# A minibinder for a Rhodococcus DUF86 protein

An arginine stands out at this site, its long side chain touching two helices of the starting 76-residue minibinder. It belongs to the target, a DUF86 domain-containing protein from an unclassified Rhodococcus. All structures and outcomes here are computed predictions, untested by experiment.

Target: MSGDDRDMAHDAIVRQLEAIAEAANRLDPETKAKTPEIEWHKISGFRNLAIHEYFRVNQSIVEGIVINYLPQLRKAIERILDRQTDV

Starting binder: SFDAAAERALASGQNLSPELRAIIESLREIRENTPRLLPEPPEAHSEERRAEIERAPDEFNKFVAKENGLSPEELQ

In silico complex, binder last:
């Protein structure tokens, strides 16, 4: 496995985490209230790192977010979307 | 599943704020890139690597707090 493939995947994921962080910063309070298990403030805090300190976002941080935070976020979003389909 | 719910929601478009749509789209993109970042399955990780991964949320908070001039507690 080449380090270039991993570096490219790392960069792509960091850019998408930045997009999530930016969206989380602007997300409506009602949606956040529906997902109390999600620590939206930590997600929003990543925005400063991704925008200003991109090269300091190390691989361990990204891996931890992907493994430990994103599955929970996906479940929370799924729950919101299932509630919307009930209407 | 998330993938099924996301596909239905993106296709309908009616009840998605731009922020929620952006989050959904980004989560799908990250899933597509994860195999190249994490090529080995989690059960194959060494004990040391698993511990590193478990510490990463705390390391993230310390790093973000330091960059914003806050303690990890103040970042919350």
């Amino acid at each position: 496995m080449s380090g270039d493939d991993r570096d490219m995947a790392h960069d792509a994921i960091v850019r998408q985490l930045e997009a999530i962080a930016e969206a989380a910063n602007r997300l409506d309070p009602e949606t956040k209230a529906k997902t109390p298990e999600i620590e939206w403030h930590k997600i929003s805090g990543f925005r400063n790192l991704a925008i200003h300190e991109y090269f300091r976002v190390n691989q361990s941080i990204v891996e931890g977010i992907v493994i430990n935070y994103l599955p929970q976020l996906r479940k929370a979003i799924e729950r919101i979307l299932d509630r919307q389909t009930d209407v | 599943s998330f993938d099924a719910a996301a596909e239905r929601a993106l296709a309908s478009g009616q009840n998605l704020s731009p922020e929620l749509r952006a989050i959904i789209e980004s989560l799908r993109e990250i899933r597509e890139n994860t195999p190249r970042l994490l090529p080995e399955p989690p059960e194959a990780h060494s004990e040391e690597r698993r511990a590193e991964i478990e510490r990463a949320p705390d390391e993230f908070n310390k790093f973000v707090a330091k960059e914003n001039g806050l303690s990890p507690e103040e970042l919350q």

Each trial mutates the parent sequence, meaning the best binder so far.

## Trial 1: F2M, E52S

F2 rests on target R74 and I77, and E52 hydrogen-bonds to target S60. The model finds binding about as likely as before, so the parent sequence stays. M2 keeps the packing but loses a backbone hydrogen bond to target E78, while S52 only grazes S60. New contacts elsewhere may compensate.

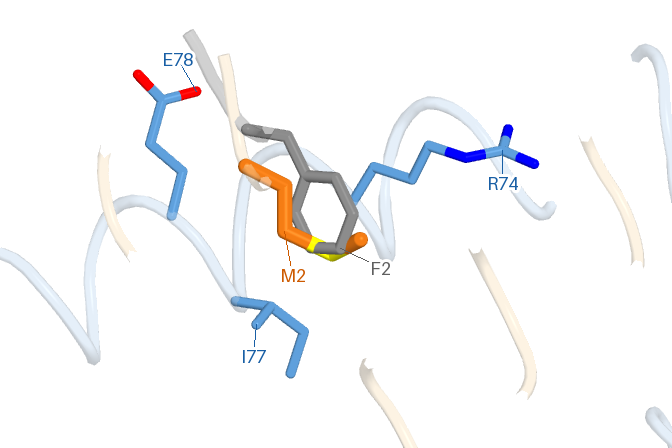
F2M beside target R74, I77 and E78, with the old side chain gray, the new one orange and target residues blue. Dashes in these pictures mark polar contacts in a single prediction; the text follows the consensus of the predictions, so the two can differ.

## Trial 2: S1N, A6K, A9M

S1 makes a backbone hydrogen bond with target E78; A6 grazes target L81, and A9 sits against it. Predicted binding becomes less likely. M9 adds target Q84 and K6 stays marginal, but N1 loses the E78 bond, possibly loosening the binder's N-terminus.

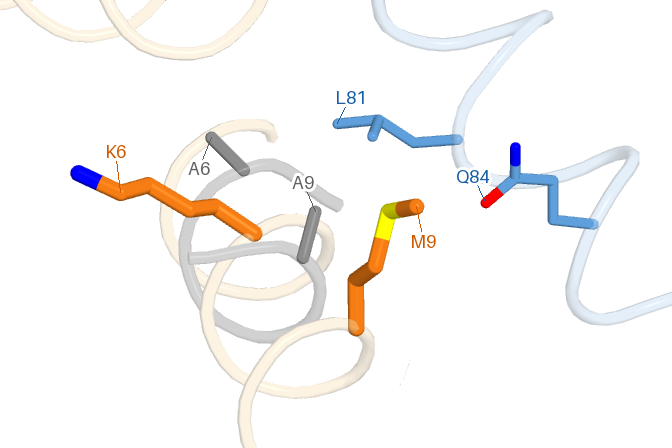
A9M and A6K near target L81 and Q84.

## Trial 3: L27P, V64I, E67D

Binder L27 nestles among target I20, L70, L73 and R74. V64 meets target G45, and E67 target L49 and E53. By the model, this variant is far less likely to bind. It cannot be placed reliably on the target, plausibly because proline disrupts helix 2.

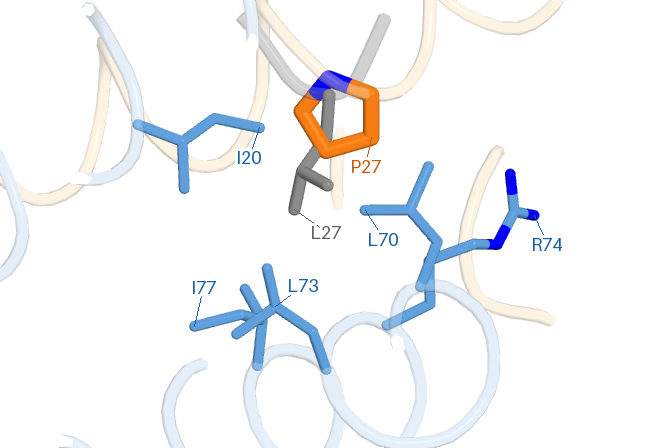
L27P with target I20, L70, L73 and R74.

## Trial 4: E52Q, L75F

E52 hydrogen-bonds to target S60, while L75 scarcely reaches target H41. The model rates this design more likely to bind, and it becomes the parent sequence. Q52 keeps its bond. F75 lies against target K42 and gains a backbone hydrogen bond with H41, perhaps securing the binder's tail, though neither mutation is tested alone.

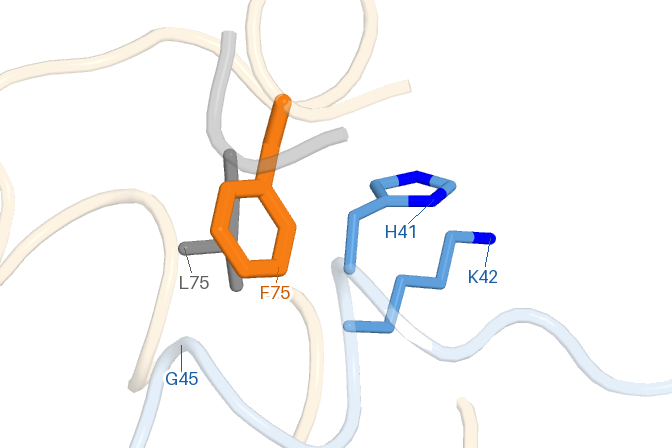
L75F beside target H41, K42 and G45.

## Trial 5: S1K, I23T

S1 bonds to target E78, and I23 contacts target A23, L27, W40 and I77. Binding is much less likely in the model. K1 has no stable partner, and T23 retains only I77. Small, polar threonine probably suits this hydrophobic patch poorly.

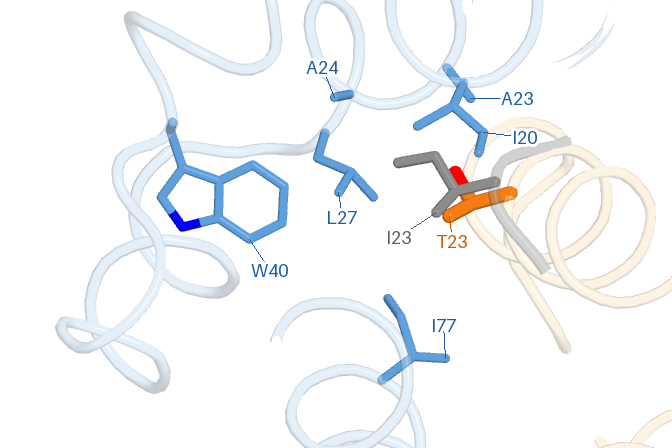
I23T with target A23, L27, W40 and I77.

## Trial 6: I23Y, F75M

I23 occupies that same patch, while F75 holds target H41 and K42. The pair lowers the predicted likelihood of binding. Y23 hydrogen-bonds to the backbone of target L73 but leaves target L27 and W40; M75 merely brushes H41. Tyrosine's bulk or the loosened tail could be responsible.

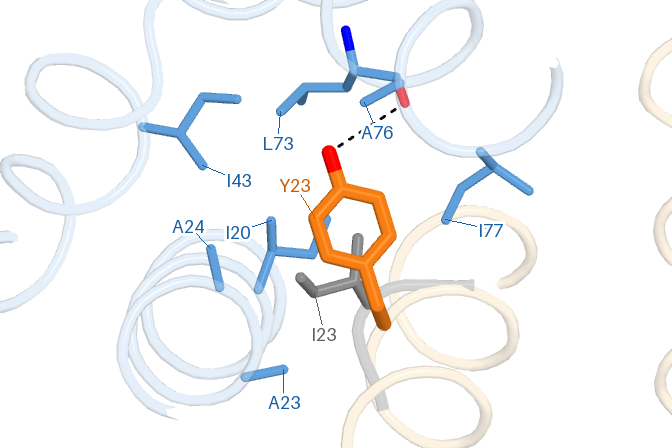
I23Y among target I20, A23, A24, L73 and I77.

## Trial 7: L37Q, A56S

L37 contacts target R6, H10, I13 and E63, and A56 touches target I61 and G64. The variant is modelled as less likely to bind. Both new residues make only glancing contact, suggesting that these polar groups replace nonpolar packing poorly.

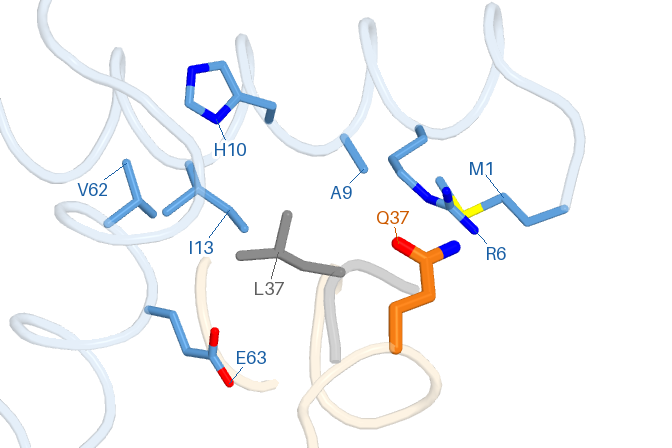
L37Q near target R6, H10, I13 and E63.

## Trial 8: R31E, N61D

R31 sits against the likewise positive target R74, and N61 hardly touches target K42. The model favors the result as more likely to bind, making it the parent sequence. E31 forms a salt bridge with R74, while D61 forms one with K42 and hydrogen-bonds to target Y69. Charge complementarity probably helps, although the two contributions cannot be separated.

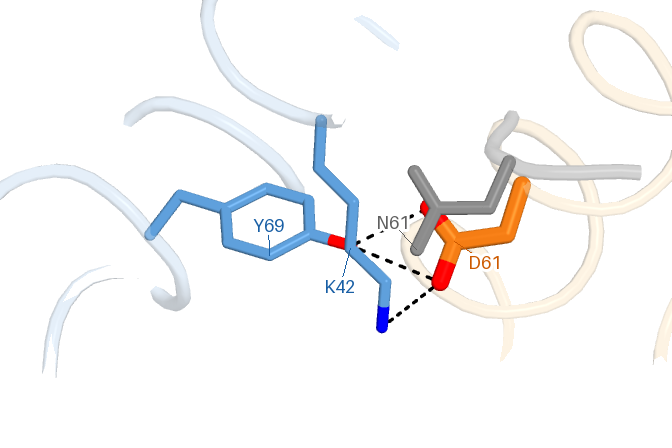
N61D with target K42 and Y69.

## Trial 9: A56G, F63A

A56 touches target I61, and F63 lies against target H52, Y54 and F55. Binding comes out less likely by the model. G56 makes little contact, and A63 meets target L49 and Y54. Removing a ring from an aromatic cluster is a plausible cost.

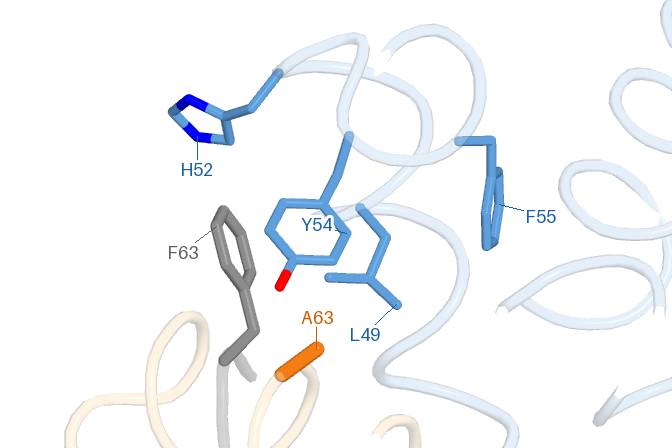
F63A beside target L49, H52, Y54 and F55.

## Trial 10: L38F, F60Y

L38 contacts target E63 and I67; F60 sits among target G45, F46, L49, F55, I61 and I65. The model judges this variant less likely to bind. F38 trades I67 for target V66, and Y60 adds hydrogen bonds to the target backbone at K42, G45 and F46. These contacts do not readily explain the decline.

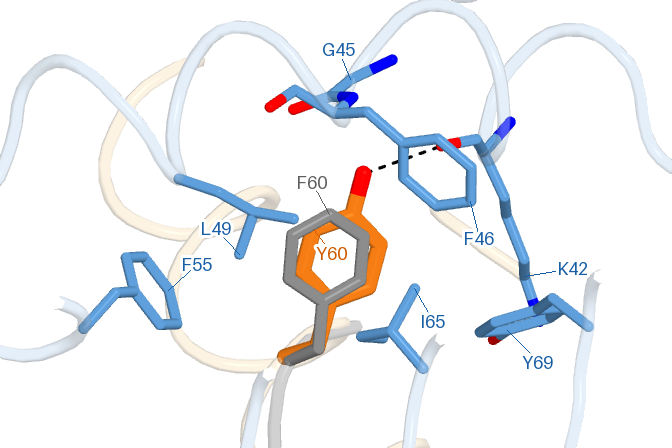
F60Y among target K42, G45, F46, L49 and F55.

## Trial 11: S1N, E19S, I30P

S1 bonds to target E78, E19 pairs with target R26, and I30 covers target I13, Q16, L17 and L70. Together the mutations make predicted binding less likely. N1 keeps its bond, S19 loses the salt bridge, and P30 has no lasting contact. Binder S26 also releases target Q16, consistent with proline distorting helix 2.

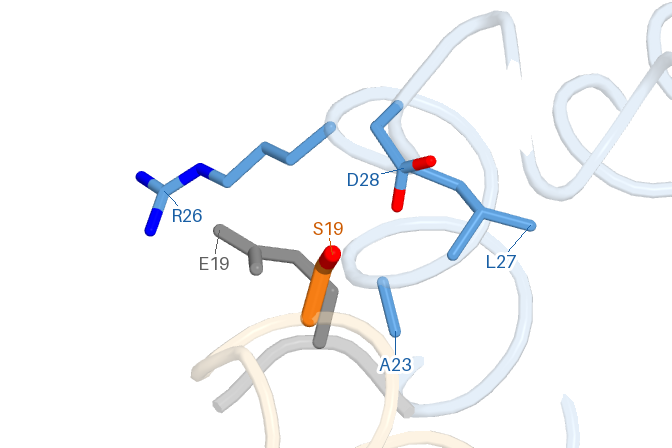
E19S near target A23, R26 and L27.

## Trial 12: E29N, F63H

E29 leans on target Q16, and F63 on target H52, Y54 and F55. The computed chance of binding falls. N29 keeps Q16, whereas H63 contacts target L49 and Y54, as alanine did. The aromatic cluster may prefer phenylalanine's larger, nonpolar ring.

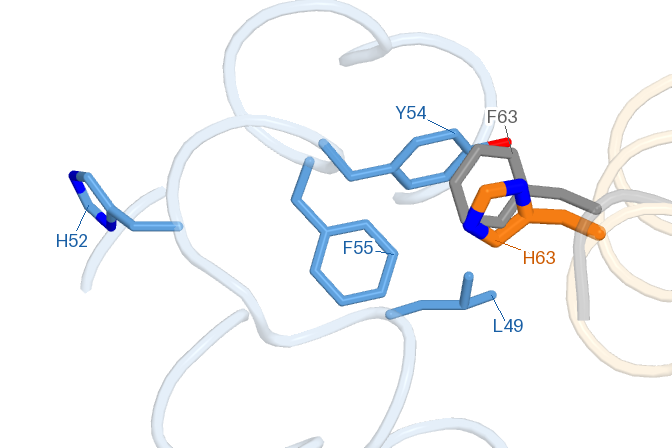
F63H with target L49, H52, Y54 and F55.

## Trial 13: E19R, E29R, A56G

E19 forms a salt bridge with target R26, E29 touches target Q16, and A56 meets target I61. This design is more likely to bind, by the model, and becomes the parent sequence. Both arginines preserve the packing, although R19 now faces a like charge, and G56 only skims the target.

Elsewhere, binder E40 gains a salt bridge with target R6, and binder I30 and T34 reach target V66, so the benefit may be indirect. A56G also appeared in trial 9, which points toward F63A as the liability there.

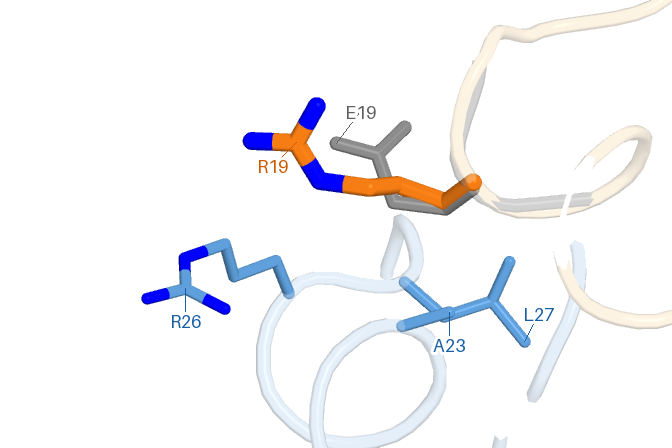
E19R beside target A23, R26 and L27.

## Trial 14: E40T, D61S

E40 and D61 form salt bridges with target R6 and K42, respectively. The model finds binding far less likely. T40 has no steady partner, and S61 touches K42 without pairing charges. At least one of the two bridges probably matters considerably.

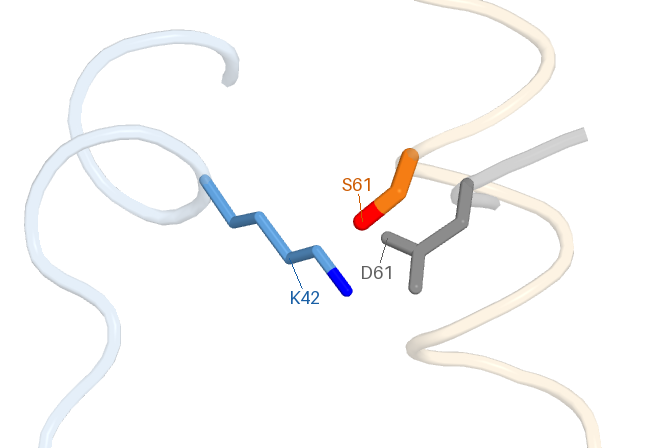
D61S next to target K42.

## Trial 15: E59L, F60L

E59 touches target I61, while F60 contacts target G45, F46, L49, F55 and I65. The variant is predicted to be less likely to bind. L59 adds L49; L60 gains target K42 and Y69 but loses G45, F55 and I65. Leucine may fill this pocket less completely.

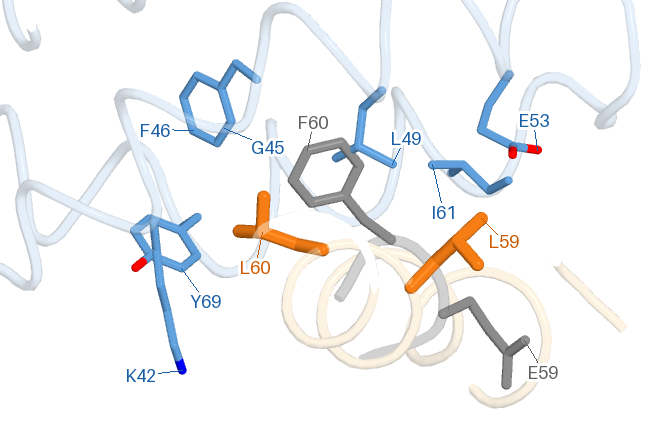
F60L and E59L with target K42, F46, L49, I61 and Y69.

## Trial 16: F60L, D61P

F60 fills that pocket, and D61 pairs with target K42. Here the modelled likelihood of binding drops sharply. L60 contacts target F46, L49, Y54 and I65, while P61 disengages. The steeper fall than in trial 15 may reflect the lost salt bridge and proline's strain on helix 3.

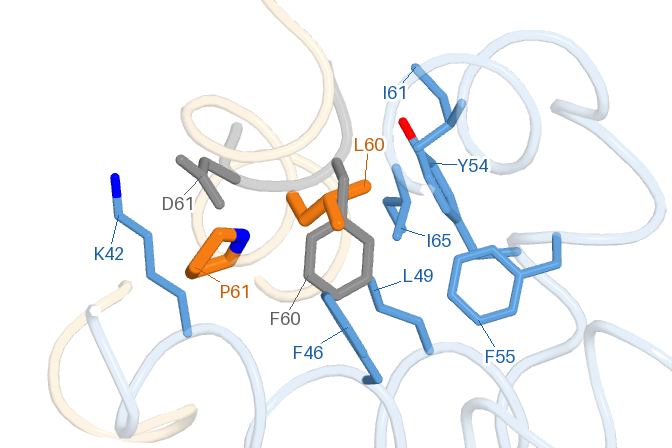
F60L and D61P near target K42, F46, L49, Y54 and I65.

## Trial 17: A5E, I53M

A5 rests on target L81; I53 touches target E63 and makes a backbone hydrogen bond with target N68. By the model, binding becomes far less likely. M53 keeps that bond and shifts to target I67. E5 loses contact, and binder S1, R8 and A9 lose interactions too, suggesting that a charge beside L81 dislodges helix 1.

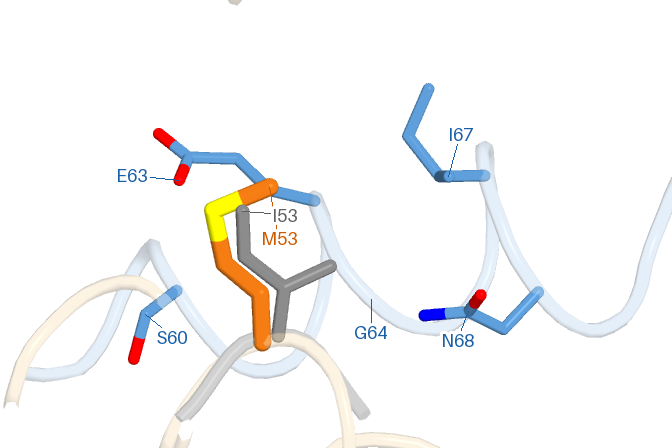
I53M with target E63, I67 and N68.

## E19R, E29R, R31E, E52Q, A56G, N61D and L75F together

The best design comes from trial 13 and includes the mutations from trials 4 and 8. The model rates it far more likely to bind than the starting binder, with a confidently predicted interface.

Final binder: SFDAAAERALASGQNLSPRLRAIIESLRRIEENTPRLLPEPPEAHSEERRAQIERGPDEFDKFVAKENGLSPEEFQ

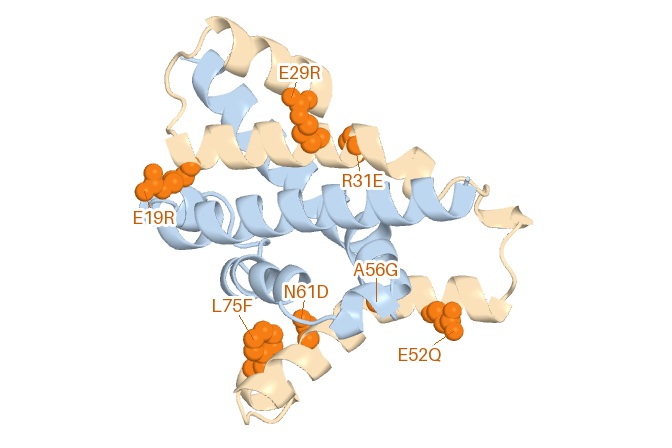
The whole final complex, with the target pale blue, the binder pale orange and side chains that differ from the start as orange spheres.

The predictions favor aliphatic side chains at binder positions 23, 27 and 30, covering the hydrophobic surface around target I20, L70 and I77, along with leucine at 37 and a small residue at 5. They favor phenylalanine at binder 60 and 63, around target F46 and F55, and at 75, against target K42. Acidic residues at binder 31, 40 and 61 complement target R74, R6 and K42.

Because mutations came in groups, each preference is an inference. On that basis, the predictions argue against prolines in the contacting helices, polar replacements at 5, 23 or 37, substitutes for those phenylalanines, and removing the acids at 40 and 61.